Client: My target is an ArsR/SmtB family transcription factor from the Rhizobium/Agrobacterium group.

Target: MLPVVEREFHFDFKTAAVFLSAFANPSRLAVMRRLLVREWDVGSLAIEVNLSQSALSQHLKKLRDARVVTTRREAQTVYYSAVGQAAILIASLDSSQLEEDRSYVCSLYISEAVLRLPRSTDK

Starting minibinder: SNQEEQKRFLEGLRKKAVILLKEMEEIEARLKARGPGDKSKETQRDKKRLLFLEFKYALIIVILENNQ

Consultant: All structures and binding effects here are computed, not measured.

Client: Does E28->N with F55->A and I63->K reduce the binder's affinity?

Consultant: Yes, predicted affinity falls sharply, and no reliable pose emerges. The parent's E28 pairs with target R7, I63 touches target F23 and L29, and F55 sits among target F11, F19, L20, I110, V114 and L115. Emptying that hydrophobic pocket could hurt, but so could either other replacement.

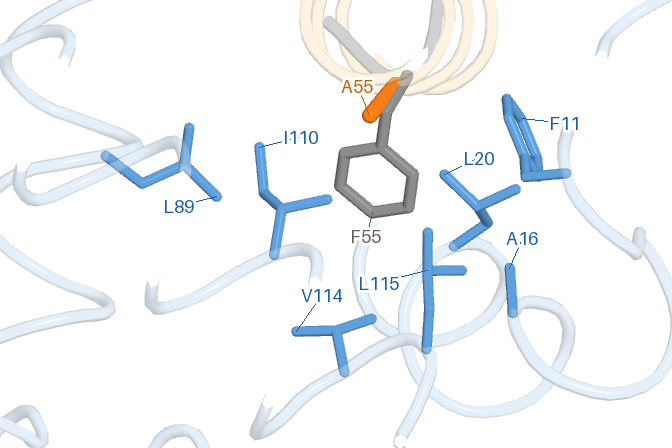
F55->A overlaid on the parent's pose near target F11, L20 and I110, with the old side chain gray, the new orange and target residues blue. Only one of the repeated predictions is pictured each time, with dashes for its possible hydrogen bonds; the description keeps to bonds found in a majority of the models.

Client: What's the likely effect of Q6->E, A58->I and I60->V?

Consultant: Likely a large loss in binding, with no dependable pose. The original residues touch target L29, F13 and L93, respectively. Isoleucine may crowd the space alanine occupies, though its effect isn't isolated.

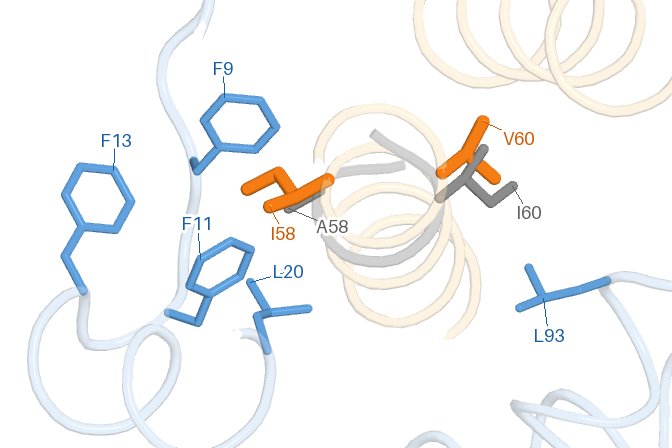
A58->I and I60->V near target F13, L20 and L93.

Client: Is F52->Y harmful or helpful?

Consultant: Helpful, the predictions say, and this mutant becomes the parent. Both rings lie against target S103, C106, S107 and I110, while binder Q6 gains a hydrogen bond to target P26's backbone. A hydroxyl may suit this partly polar patch, but the unchanged local contacts don't explain the gain.

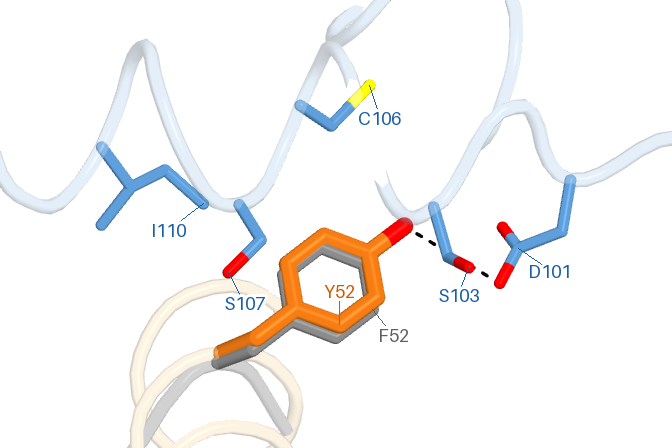
F52->Y beside target S103, C106, S107 and I110.

Client: Would ordering F9->Q, K56->Y and N66->F give me a better binder?

Consultant: No, expect a much worse one, with no trustworthy placement. In the parent, binder F9 covers target L29, R33 and D94, K56 touches target L89 and hydrogen-bonds to target S92, and N66 meets target A24. Removing one ring and inserting two elsewhere may spoil the fit.

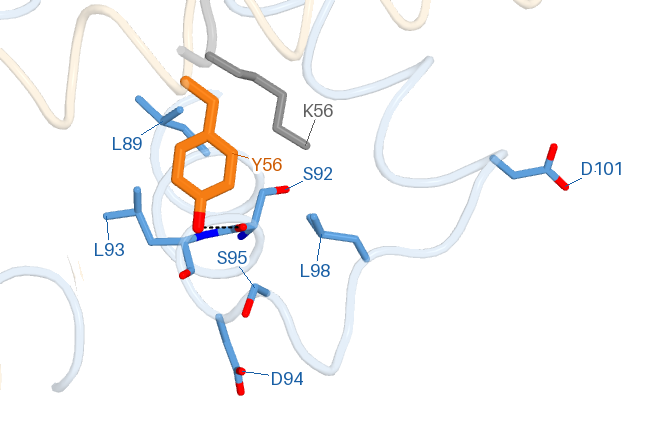
K56->Y near target L89, S92 and L93.

Client: Would Y52->E make the binder better?

Consultant: Probably not; it looks far worse. Glutamate hydrogen-bonds to target S103 and still reaches target I110, but gives up target C106 and S107. The patch seems to need a ring's broad surface more than polarity alone.

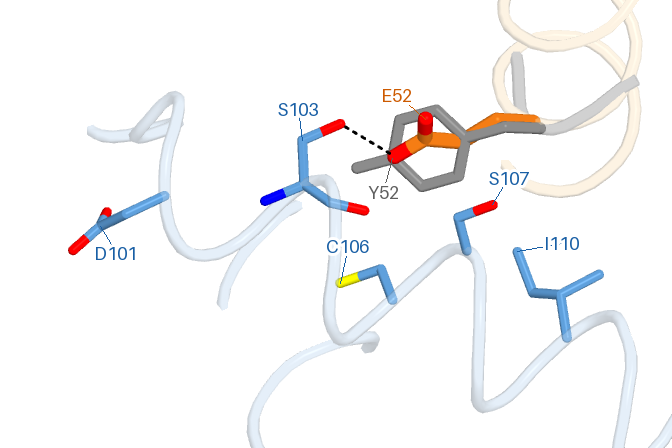
Y52->E beside target D101, S103 and I110.

Client: I need something at least as good as the parent. Does E54->F with F55->W and K56->R clear that bar?

Consultant: No, it is predicted to fall far short, and its pose is uncertain. Phenylalanine cannot reproduce E54's side-chain hydrogen bonding to target H10, and tryptophan may overfill F55's pocket. Arginine could also disturb K56's bond to target S92.

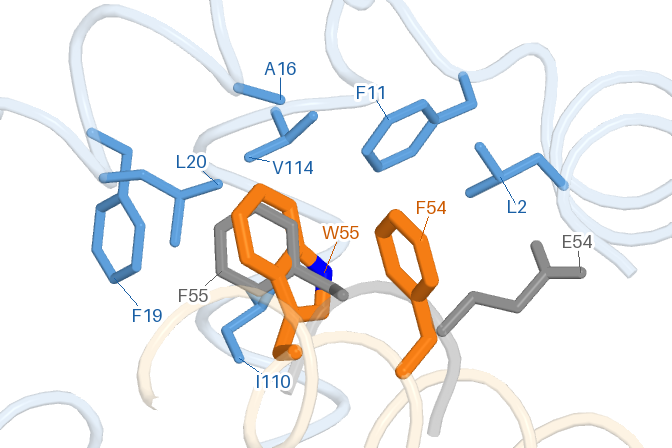
F55->W and E54->F near target F11, F19, L20 and I110.

Client: Does Q6->V with R49->N and I63->M reduce affinity?

Consultant: Yes, computed affinity drops. V6 touches target A30 in place of target P26 and L29, and N49 loses arginine's hydrogen bond to target S103. M63 keeps target F23 and adds target L93, but the new contacts apparently don't repay the lost ones.

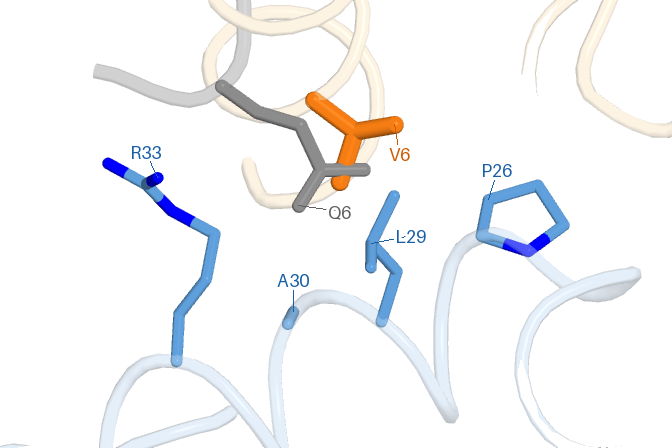
Q6->V near target P26, L29 and A30.

Client: What's the likely effect of I63->W?

Consultant: Likely a large loss in binding, leaving no credible pose. The parent's I63 rests against target F23. As the only replacement, tryptophan is responsible, presumably because it is too bulky there.

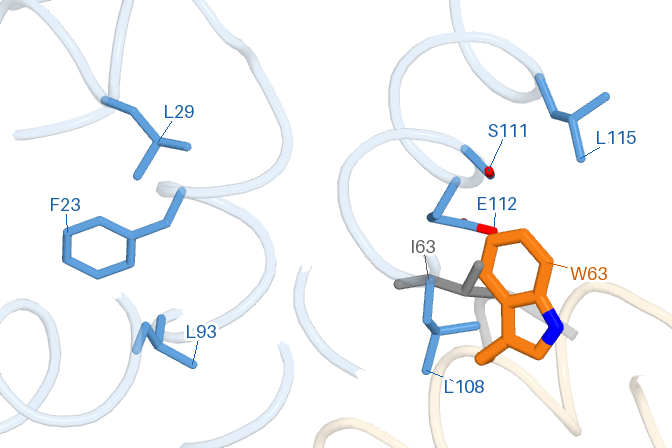
I63->W near target F23, L29 and L93.

Client: Is Q6->N harmful or helpful?

Consultant: Neither, apparently, so the parent stays. The shorter amide loses target L29 and the backbone bond to target P26, and only grazes target R33. Binder I63 picks up target L29, which may compensate.

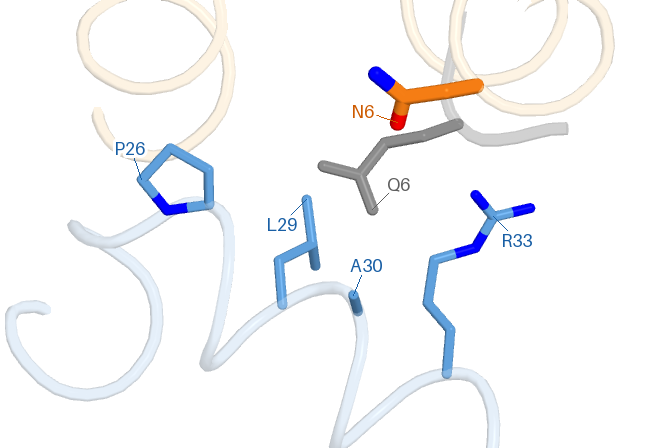
Q6->N near target P26, L29 and R33.

Client: Would ordering L21->E, E28->D and K48->R give me a better binder?

Consultant: Yes, a better one by prediction, and it becomes the parent. R48 forms a salt bridge with target D122, where lysine bonds to target S120. D28 keeps the bridge to target R7, and E21 gives up only leucine's marginal touch there. Binder I61 also gains target P3. The new charge pair may help, but no replacement earns separate credit.

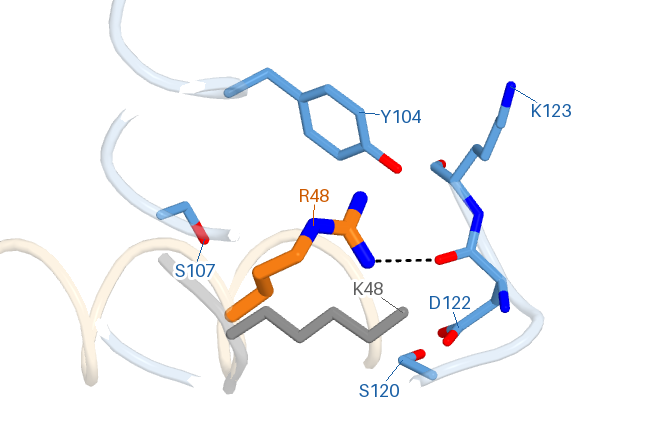
K48->R near target Y104, S120 and D122.

Client: Would L13->F, E21->H and E54->K make the binder better?

Consultant: Probably not; it looks far worse and has no settled pose. The parent's E54 bonds to target H10 and pairs with target R7, which would probably repel lysine. Enlarging L13 against target L93 could also matter, while E21 has no stable contact to lose.

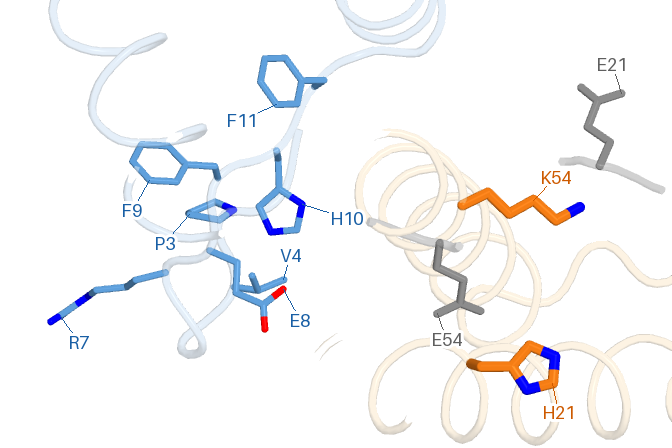
E54->K and E21->H near target R7, F9 and H10.

Client: Does F55->I at least match the parent?

Consultant: No, its modelled binding falls far short. Isoleucine keeps target F11 and I110 but loses target F19, L20, V114 and L115. Being hydrophobic seems insufficient without the ring's reach across the pocket.

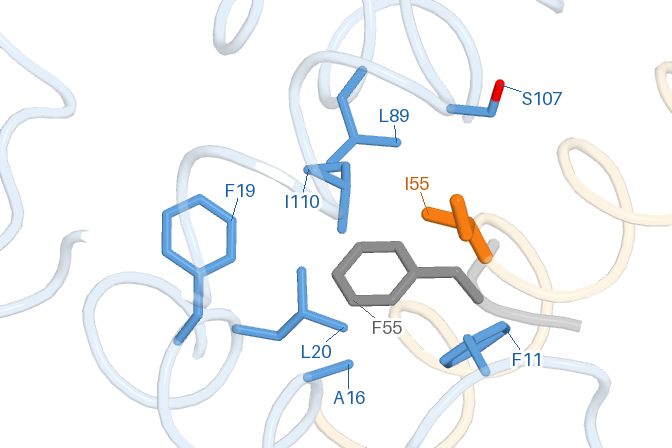
F55->I among target F11, F19, L20 and I110.

Client: Does G12->S with K16->N and E23->Q reduce affinity?

Consultant: No, it raises predicted affinity, and this mutant becomes the parent. N16 hydrogen-bonds to the backbone of target L93 and S95, replacing lysine's bond to that of target S92. Positions 12 and 23 previously lack steady contacts; now Q23 bonds to target S96's backbone and S12 brushes target D94. Neutral amides may suit this stretch's available backbone groups, though the three effects aren't separated.

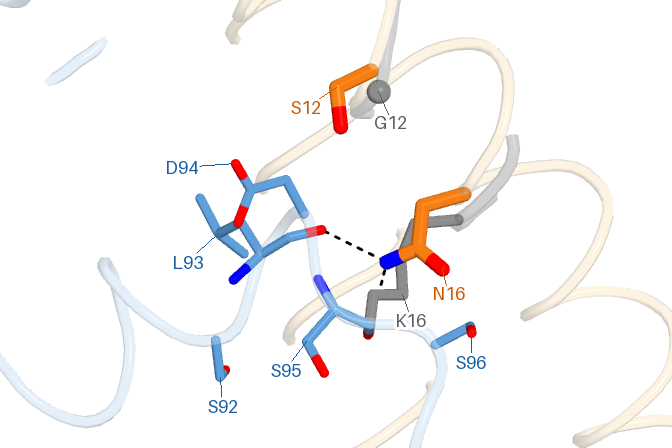
K16->N and G12->S beside target L93, D94 and S95.

Client: What's the likely effect of Q6->F, I63->N and N66->M?

Consultant: Likely a large loss in binding. F6 lies against target N25, P26 and L29 without glutamine's hydrogen bond, and M66 keeps target A24. N63 only skims target F23 and A24, whereas isoleucine packs against target F23 and L29. A polar group on that oily patch plausibly contributes.

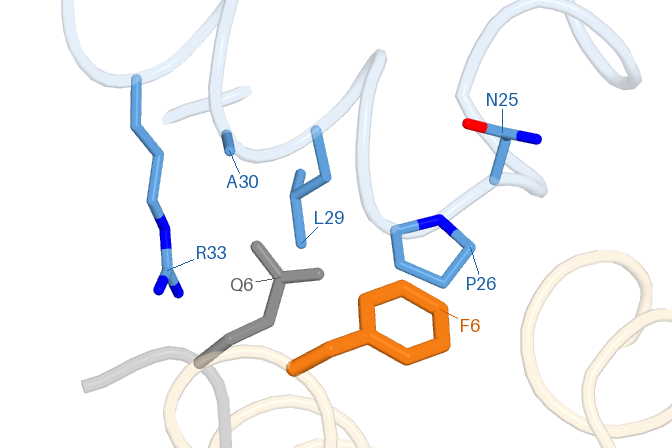
Q6->F near target N25, P26 and L29.

Client: Is S12->G with R48->K and Y52->F harmful or helpful?

Consultant: Harmful, by prediction. In this parent, Y52 touches target L89, L98, S103 and C106 and hydrogen-bonds to target S92. Phenylalanine lacks that bond and sits against target C106, S107 and I110. R48 now rests on target Y104 and S107, which lysine trades for target S120 and D122. Position 12 grazes target D94 either way. The missing hydroxyl is one possible cause.

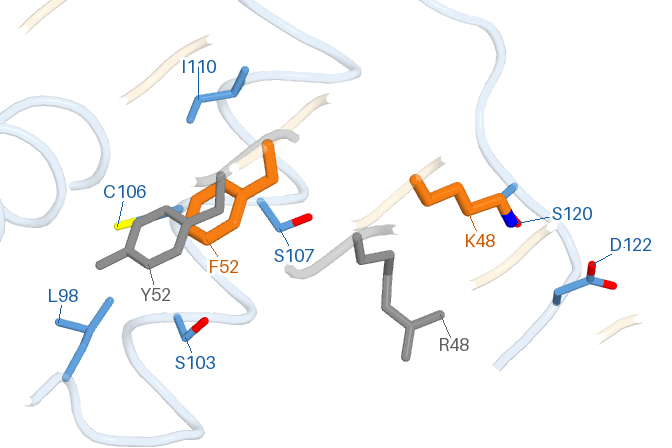
Y52->F and R48->K near target C106, S107 and D122.

Client: Would ordering R49->N, E54->V and L59->Y give me a better binder?

Consultant: No, expect a far worse one, without a convincing pose. The mutant removes the charges pairing R49 with target E100 and E54 with target R7. Tyrosine may also crowd L59's place among target L20, F23 and L93.

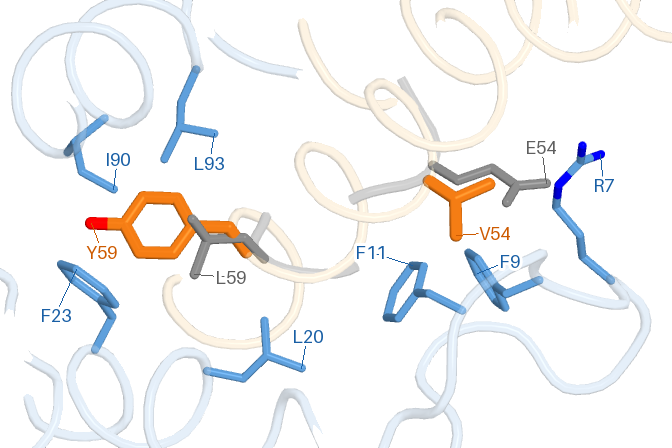
E54->V and L59->Y overlaid on the parent's pose near target R7, L20 and F23.

Client: Would Q6->D, Q44->E and L51->E make the binder better?

Consultant: Probably not; it looks much worse. D6 trades glutamine's contacts for salt bridges with target R33 and R34, and E44 loses a faint touch on target D122. E51 meets target H10, abandoning leucine's hold on target F11 and I110. Losing that hydrophobic packing, plus the salt bridges of binder E5 and R45, may outweigh the new pairs.

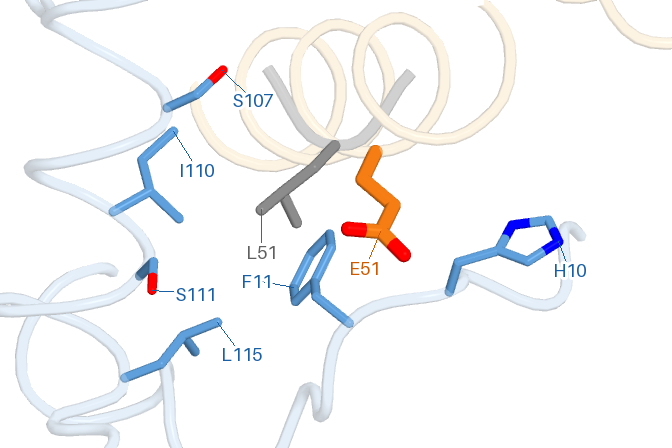
L51->E near target H10, F11 and I110.

Client: Which design comes out best overall?

Consultant: The one carrying G12->S, K16->N, L21->E, E23->Q, E28->D, K48->R and F52->Y. It is predicted to bind far better than the start, with a confidently modelled interface.

Final design: SNQEEQKRFLESLRKNAVILEKQMEEIDARLKARGPGDKSKETQRDKRRLLYLEFKYALIIVILENNQ

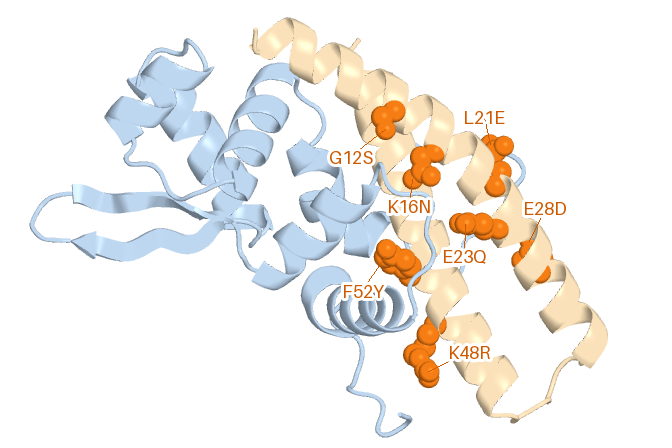
The final complex, with the target pale blue, the binder pale orange and side chains differing from the start as orange spheres.

Client: What does this target want from a binder?

Consultant: The predictions favor a closely fitted hydrophobic core on the binder's second helix. Single replacements give the clearest evidence: phenylalanine over isoleucine at 55, isoleucine over tryptophan at 63, and a ring at 52, preferably tyrosine. Combined mutants suggest, less firmly, keeping binder F9, L51, L59 and a small A58.

Around that core, they favor acidic residues at binder positions 28 and 54 facing target R7, arginines at 48 and 49, and neutral amides at 16 and 23 along the backbone of target L93 to S96. Binder position 6 accepts glutamine or asparagine. They argue against shrinking F55, adding bulk at tightly packed sites, putting charges at binder positions 51, 52 or 63, and removing the acid from binder E54.